Target, a STAS/SEC14 domain-containing protein from Flavobacteriaceae: MRLTESQLKSKILKTYNLKNGIAHFFENFVVIETSEGVFSDFENSKDLISLIDLHFGTQKPFGIISNRVNSYSINILDSEKFKQRFPNAKAKAVVAYSNRTTDISKLESYFCHIKRKDFTCLLESEKWMRKELNNSNVTI

Starting design, a 91-residue minibinder: NDEDEEDIKRLMDIIVRIARKFEEKMEAILESLGAQGDLKWVKQKLNRVLIRSLLDLLKAKPEDREEVIEDFLEDLGELSEEVVEKIKEEN

Modelled complex:
């Protein structure tokens, strides 16, 4: 289910159509829907990185929901670059709609430096994300 | 168990470090030959090899893990040969 096809559509603060996908920003998290067939790496994510920096900077805690409505791949060798760029990323949800991605998602978790949870339902991932970020924001 | 999980993580780190060095060497070689346009397909092929090898490592019995690493190194050798052959075709 795409974010815009869900009841969360009315809660989106800003949507950006990027070369490699769509980014929907909320107050303290972003929902990313990567385009079909993309090989995502740090270099070709520069526009998304700039938008994350614009909305959250490098100090405000934020989360990422990867809504995998399309098939794409990620260069796992770039995970350290993303960690270094955004030390303020606190939680990641991955929403996958196919059982074939389960092994790959487990593998990705070995390279994820922040709290991560896998889902098959977009709405449950948003509930979890808000809960995780509220716990982090309590100490602001 | 925790000891087995620690061994898997150690072997994964070794594979990832080798893959990262391979990527760095290929990028440098392609740049020196003016073939930087080939970097994307090299990175894609490397990532495919890397993912396959890491998944094989996670599924392998402890006694088979050395063979997974050996197969990974063979796959890198084959990839390097593909890179060389593609550069020759472009020259």
């Amino acid at each position: 289910m795409r974010l815009t096809e869900s009841q969360l559509k009315s809660k989106i603060l800003k949507t950006y159509n990027l070369k490699n996908g769509i980014a929907h920003f909320f107050e303290n998290f972003v929902v990313i829907e990567t385009s079909e067939g993309v090989f995502s790496d740090f270099e070709n994510s520069k526009d998304l990185i700039s938008l994350i920096d614009l909305h959250f900077g490098t100090q405000k805690p934020f989360g990422i929901i990867s809504n995998r409505v399309n098939s794409y791949s990620i260069n796992i060798l770039d995970s350290e670059k993303f960690k270094q760029r955004f030390p303020n990323a606190k939680a990641k949800a991955v929403v996958a709609y196919s059982n074939r991605t389960t092994d790959i998602s487990k593998l990705e978790s070995y390279f994820c430096h922040i709290k991560r949870k896998d889902f098959t339902c977009l709405l449950e991932s948003e509930k979890w994300m808000r809960k995780e970020l509220n716990n982090s924001n309590v100490t602001i | 168990n925790d000891e087995d999980e620690e061994d898997i993580k150690r072997l994964m780190d070794i594979i990832v470090r080798i893959a990262r060095k391979f990527e760095e060497k290929m990028e440098a070689i392609l740049e020196s030959l003016g073939a930087q346009g080939d970097l994307k397909w090299v990175k894609q092929k490397l990532n495919r090899v890397l993912i396959r090898s890491l998944l094989d490592l996670l599924k392998a019995k402890p006694e088979d893990r050395e063979e997974v690493i050996e197969d990974f190194l063979e796959d890198l050798g084959e990839l390097s040969e593909e890179v060389v052959e593609k550069i020759k075709e472009e020259n």

The site is a largely hydrophobic stretch of the target. It runs from F39, past I74, N75, I76 and L77, to a helical face carrying D103, L107, Y110 and F111. The binder meets it with helix 1 (interface positions 5 to 23) and helix 2 (43 to 59). All structures and outcomes here come from a prediction model, not from measurement, and real binding may differ.

Each design adds mutations to the parent, the best design so far, and is compared with it.

## Design 1

What happens with M12L in helix 1 and I51V in helix 2?

Prediction: The calculation favors this pair. L12 lies against target Y110 and F111 as methionine did, while the smaller V51 only grazes target I76 and L107. Leucine may fit the aromatic rings with less flexibility to lose, though neither mutation is tested alone. This design becomes the parent.

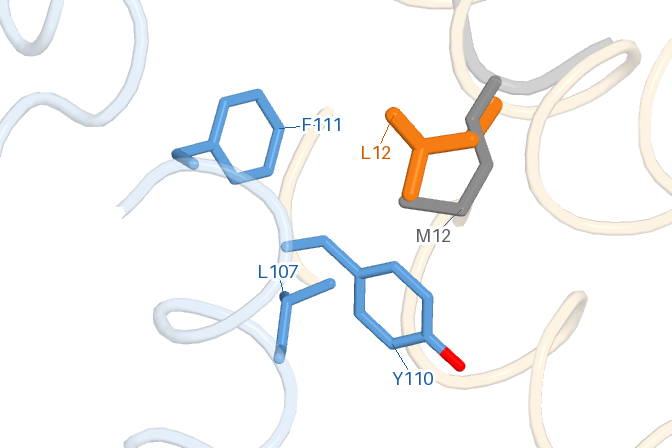
M12L beside target L107, Y110 and F111, with the old side chain gray, the new one orange and target residues blue. Here and below, any dashes link polar atoms that lie close in one sampled model; the discussion ignores those that don't recur across predictions.

## Design 2

How do L50F and K59I, both in helix 2, fare?

Prediction: They are strongly disfavored. F50 keeps leucine's contacts with target I76 and L77 and also reaches F111, while I59 gives up lysine's light touch on target D103. Elsewhere, binder R20 and L58 lose packing against target L77 and L107, respectively. The larger ring may be shifting its neighbors.

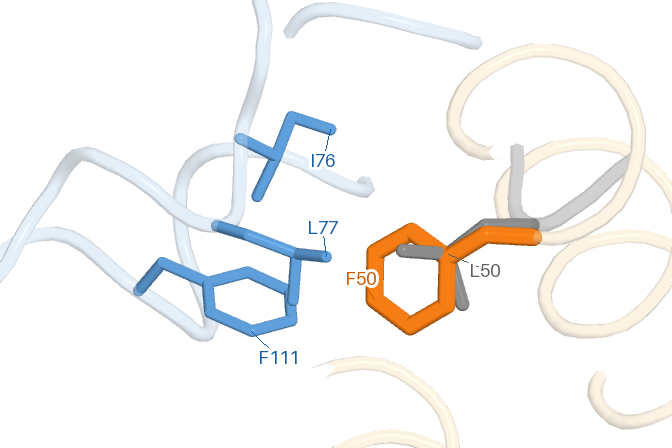
L50F with target I76, L77 and F111.

## Design 3

What if K43I and N47V put branched hydrophobic side chains into helix 2?

Prediction: The calculation strongly disfavors the design and cannot place it reliably on the target. In the parent, K43 brushes target F39 and N75, while N47 rests against F39 and hydrogen-bonds to the backbone of target I74 and I76. Valine's side chain cannot make those bonds, a plausible cause.

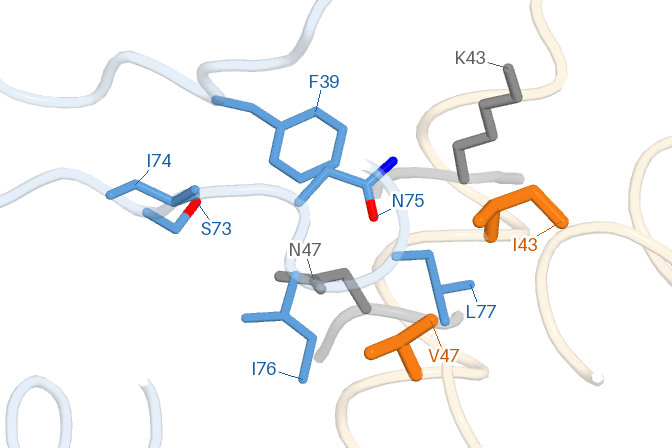
N47V and K43I laid onto the parent's pose, near target F39, I74, N75 and I76.

## Design 4

Does combining I8G in helix 1 with L46I and V51T in helix 2 change anything?

Prediction: The combination is disfavored. G8 loses a faint contact with target Y110. I46 still skims target L77, and T51 still skims I76 and L107, now bringing a hydroxyl to that greasy surface. Binder E5 also loses its hydrogen bond to Y110, and binder L12 and L50 shed some packing, so the cost may be spread out.

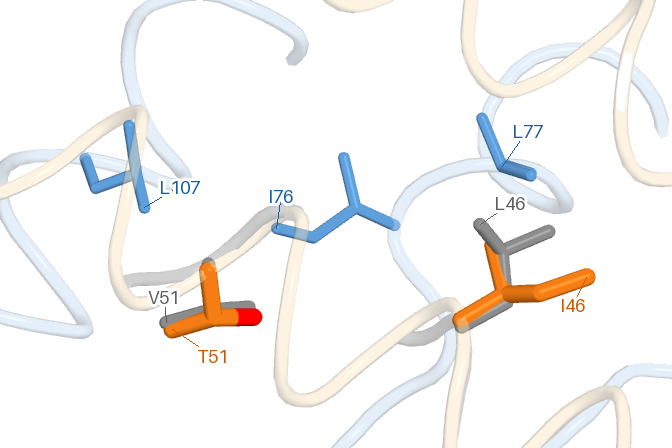
V51T and L46I with target I76, L77 and L107.

## Design 5

What follows from L12D and R20H in helix 1, with L58I in helix 2?

Prediction: This set is strongly disfavored, and no dependable binding arrangement emerges. The parent's L12 and L58 together cover target L107, Y110 and F111, and its R20 hydrogen-bonds to the target backbone at L77. Aspartate is the chemical suspect, since it would put a charge against aromatic rings.

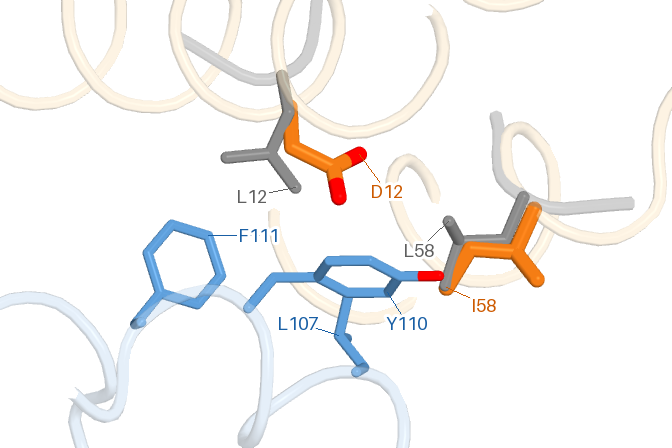
L58I and L12D near target L107, Y110 and F111.

## Design 6

How does the calculation treat R20K in helix 1 with N47Q and L55M in helix 2?

Prediction: It strongly disfavors them, conservative as they are. K20 stays against target L77 but loses the backbone hydrogen bond. Q47 keeps its bonds to target I74 and I76, and M55 keeps its contacts with target D103 and L107. However, binder L12 slips off target F111 and binder L58 off L107. Longer side chains at 47 and 55 may alter how the helices sit.

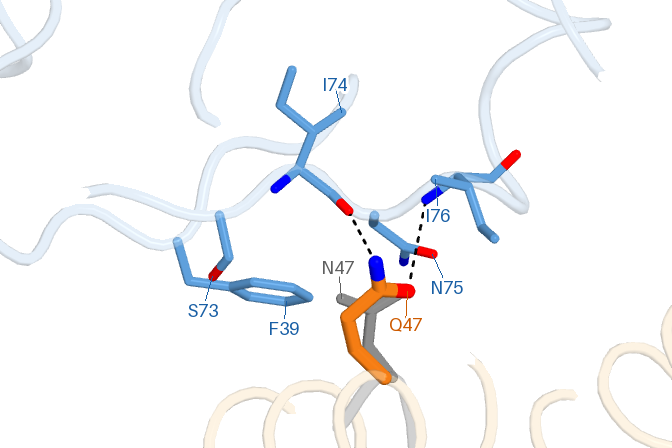
N47Q with target F39, I74, N75 and I76.

## Design 7

What do two ring side chains, L12F and L54H, bring?

Prediction: The result is strongly disfavored. F12 adds target L107 to its contacts, while H54, in helix 2, trades target F111 for K106. Binder D13 takes over from E5 in hydrogen-bonding to target Y110, and binder L50 and L55 lose packing. This reshuffling suggests that the rings fit poorly between the two proteins.

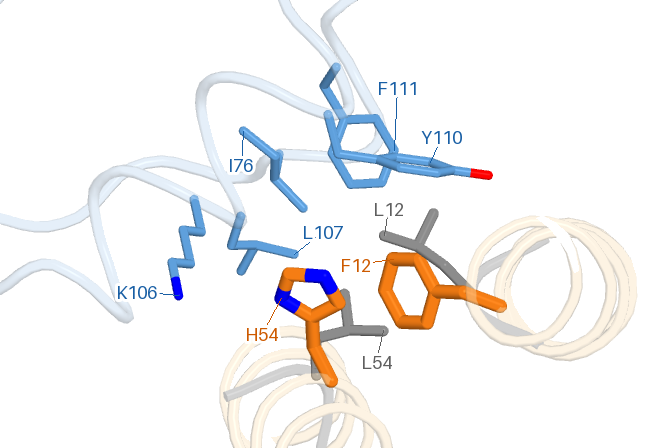
L12F and L54H among target K106, L107, Y110 and F111.

## Design 8

And if L12H is paired with L50F?

Prediction: The calculation strongly disfavors this pair too. Where leucine lay against target Y110 and F111, the more polar H12 only grazes L107 and Y110. F50 keeps target I76 and L77, but binder E5 loses its bond to Y110. Thinner cover over the target's aromatic rings may contribute.

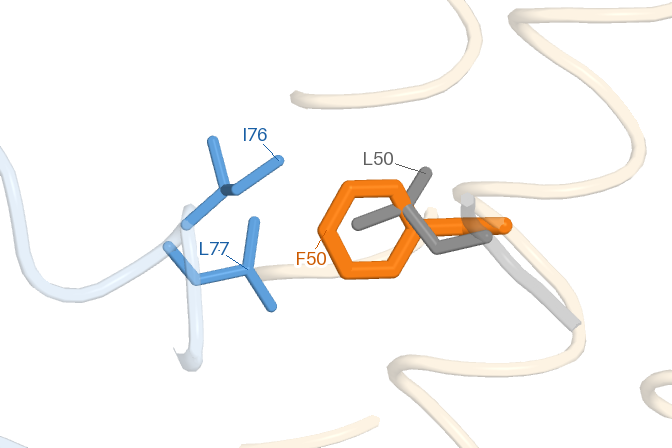
L50F beside target I76 and L77.

## Design 9

What comes of changing three helix 2 leucines with L50I, L54M and L58A?

Prediction: The trio is disfavored. M54 preserves the contacts with target L107 and F111, but I50 lets go of target I76, and A58 no longer reaches target L107 or Y110. Lost hydrophobic cover at 50 and 58 is a reasonable explanation.

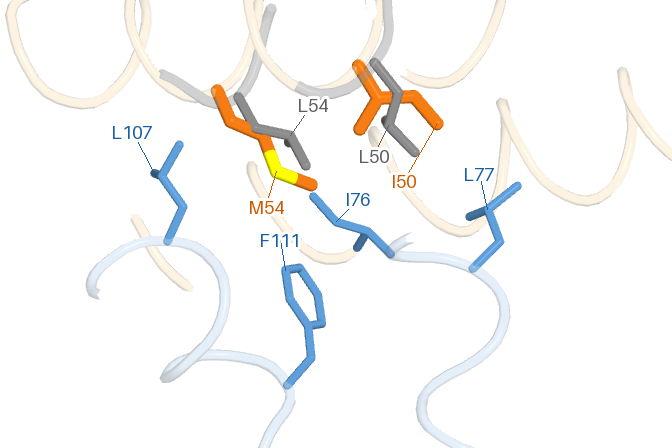
L54M and L50I with target I76, L77, L107 and F111.

## Design 10

Where does R20H together with L58V lead?

Prediction: The design is neither favored nor disfavored, so the parent stays. H20 touches target L77 without arginine's hydrogen bond, and V58 keeps only light contact with target L107 and Y110. Both losses seem tolerable. Since R20H also appears in design 5, the failure there more likely involves L12D or L58I.

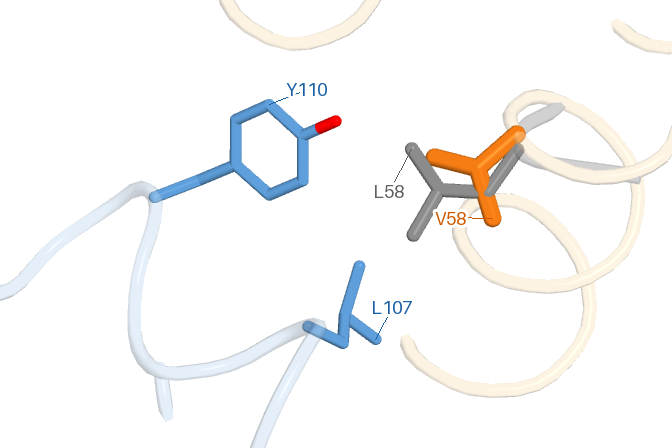
L58V beside target L107 and Y110.

## Design 11

How do Q44E and L54Q in helix 2 compare with the parent?

Prediction: They are strongly disfavored, although the contacts change little. Binder E44 still meets target F39, and Q54 still meets target L107 and F111, while binder L12 shifts from F111 to L107. Burying a polar amide against hydrophobic residues may be costly, and so may the new charge beside F39.

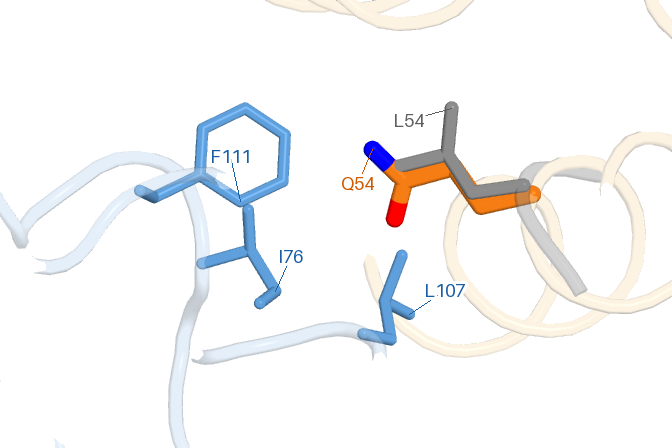
L54Q with target I76, L107 and F111.

## Design 12

What is the effect of L50Q and K59P in helix 2?

Prediction: The calculation strongly disfavors them. Q50 sets a polar group against target I76 and L77, and P59 loses the light contact with target D103. Binder L12 and L54 both come away from target F111. The mismatch at 50 or proline's tendency to distort helices could be responsible.

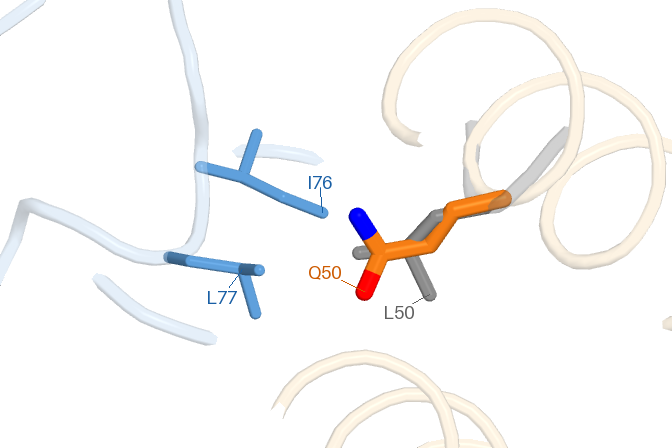
L50Q beside target I76 and L77.

## Design 13

What about E5D and E23L in helix 1, together with L50F?

Prediction: This combination is strongly disfavored. The shorter D5 hydrogen-bonds to target Y110 but no longer rests against it, and L23 loses glutamate's glancing contacts with target N75 and L77. F50 still meets target I76 and L77. All three designs with L50F fare badly, which suggests a poor fit, although it never appears alone.

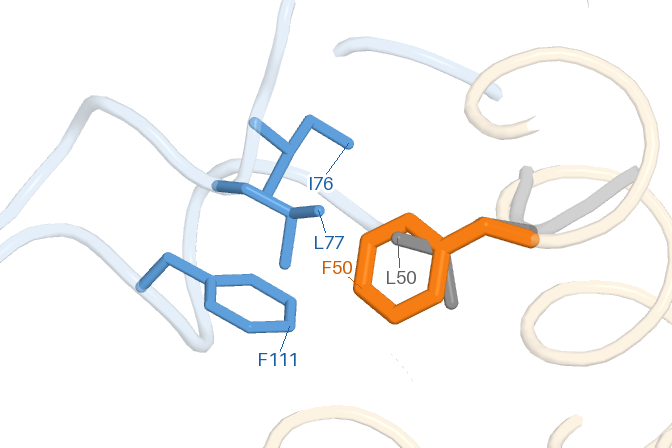
L50F near target I76, L77 and F111.

## Design 14

How does K9Q in helix 1 fare alongside V83I in helix 3?

Prediction: The pair is favored by the calculation. Q9 touches target Y110 more lightly than lysine did, and position 83 has no lasting target contact before or after. The contacts do not explain the gain, which might come from removing a charge or from packing within the binder. Both mutations pass into the new parent.

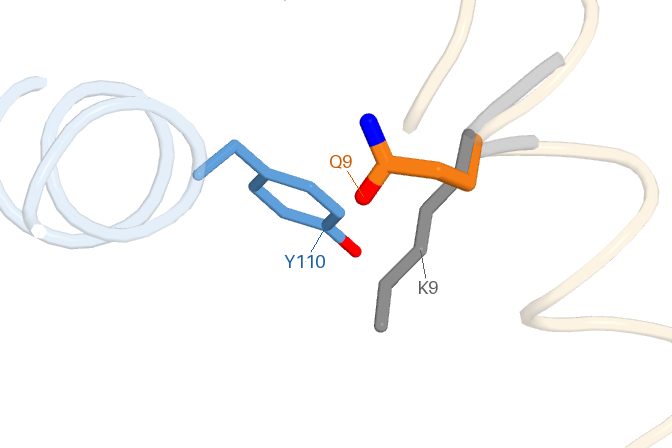
K9Q beside target Y110.

## Design 15

What happens when E23D in helix 1 accompanies L46R in helix 2?

Prediction: The calculation has no clear preference, and the parent is kept. D23 loses a faint contact with target N75 and still grazes L77. R46, replacing a leucine that hardly reached the target, hydrogen-bonds to N75 and leans on L77. This edge seems to accept a long charged residue, but added contacts need not improve a design.

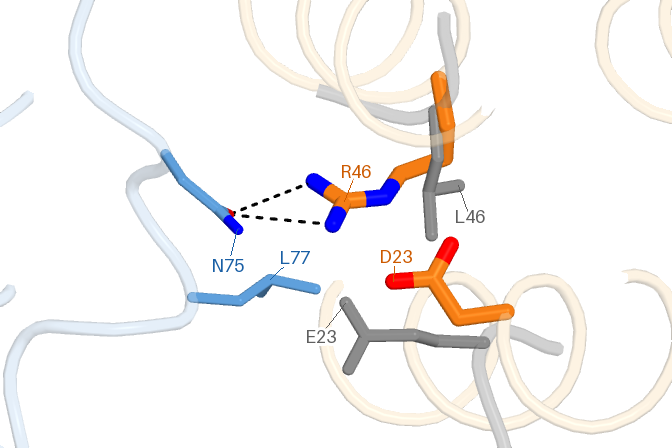
L46R and E23D with target N75 and L77.

## Design 16

What results from V16K and R20V in helix 1, plus N47I?

Prediction: The design is strongly disfavored. K16 brings a charge toward target F111, and V20 touches target L77 without a hydrogen bond. I47 lies against target F39, N75 and L77 but cannot bond to the backbone of I74 and I76. Design 10 tolerates losing the bond at 20, so suspicion falls more on positions 16 and 47.

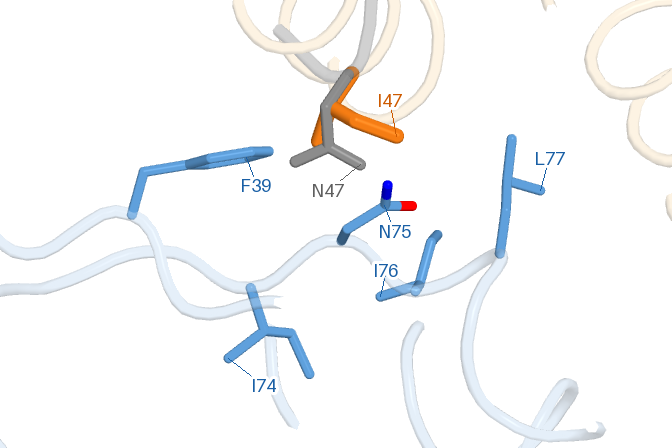
N47I among target F39, I74, N75, I76 and L77.

## Design 17

How do K40L, Q44F and L46A in helix 2 turn out?

Prediction: The calculation disfavors them. Binder L40 and F44 both meet target F39, as the old residues did, but the salt bridge from K40 to target D41 is gone. A46 loses its slight contact with target L77. More hydrophobic bulk around F39 apparently does not make up for these losses.

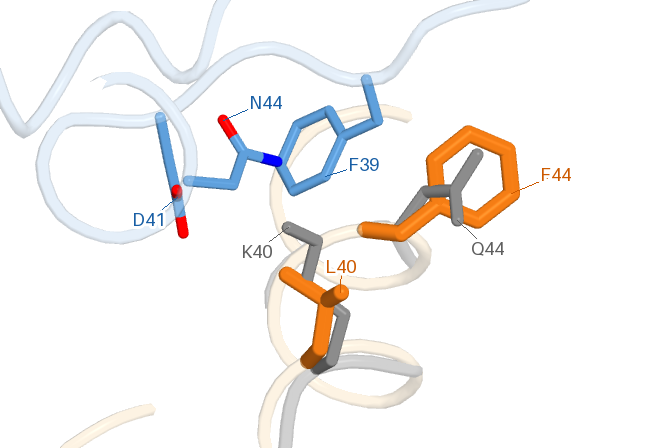
K40L and Q44F near target F39, D41 and N44.

## Design 18

What do E6A and V16A in helix 1 do with L54G in helix 2?

Prediction: Together they are favored. Position 6 has no lasting target contact either way, and A16 still meets target F111. G54 leaves F111 and only grazes target L107. Meanwhile, binder Q9 settles against target Y110 and hydrogen-bonds to its backbone, and binder L12 moves from F111 to L107.

Smaller side chains may let the helices sit closer, outweighing the loss of binder R20's hydrogen bond and K40's salt bridge. No single mutation can be credited, and all three enter the new parent.

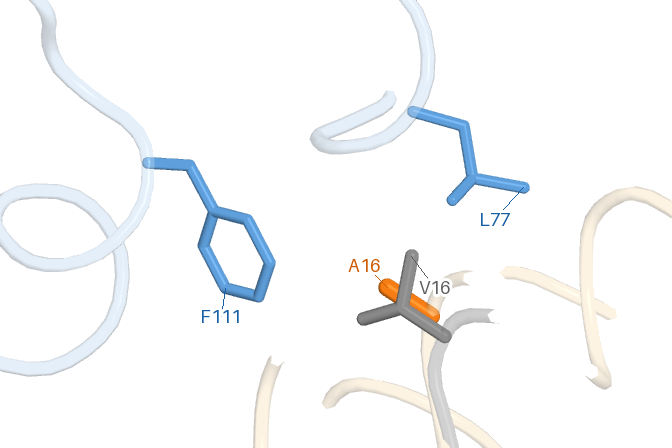
V16A with target L77 and F111.

## Design 19

What changes with A16V and R20S in helix 1?

Prediction: The pair is neither favored nor disfavored, and the parent stands. V16 meets target F111 as alanine did, S20 skims target L77 as arginine did, and binder L12 regains F111. With valine restored at no evident cost, alanine at 16 may not be essential to the previous gain.

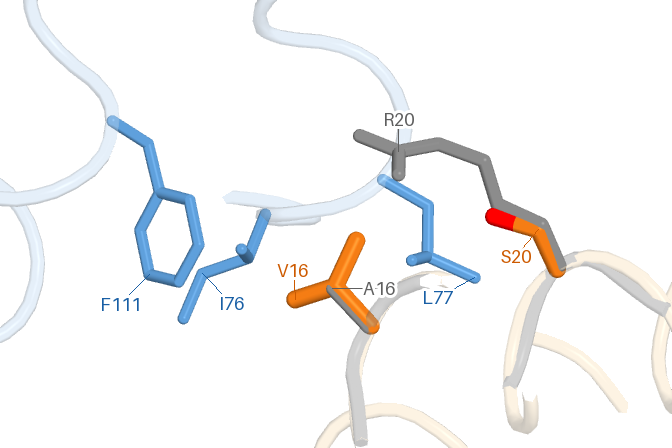
A16V and R20S near target I76, L77 and F111.

## What this target wants

Design 18 is the best overall. It carries E6A, K9Q, M12L, V16A, I51V, L54G and V83I, has a confidently predicted interface, and is strongly favored over the starting design.

Final design: NDEDEADIQRLLDIIARIARKFEEKMEAILESLGAQGDLKWVKQKLNRVLVRSGLDLLKAKPEDREEVIEDFLEDLGELSEEIVEKIKEEN

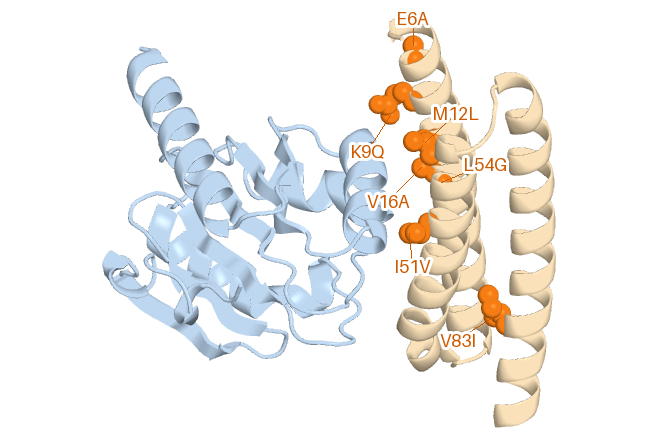
The whole final complex, with the target pale blue, the binder pale orange and side chains that differ from the start as orange spheres.

Because mutations always come in groups, the lessons for single positions are inferences. The predictions favor a binder that covers the target's hydrophobic surface with moderate-sized aliphatic side chains: L12 against target L107 and Y110, L50 against I76 and L77, and V51, L55 and L58 around L107. They favor small residues at binder 16 and 54, with alanine or valine facing target F111 and glycine near L107.

Polar groups are favored where they have a partner. Binder N47 hydrogen-bonds to the backbone of target I74 and I76, and every design replacing it is strongly disfavored, even with glutamine. Binder E5 and Q9 hydrogen-bond to target Y110, while binder K43 and Q44 rest against target F39. Binder positions 20, 23 and 46 appear more forgiving.

The predictions argue against rings at binder 12, 50 and 54, against charged or polar side chains at 12, 16, 50 and 54, and against trimming L58 to alanine. Overall, they favor a close fit with well-placed hydrogen bonds over added bulk.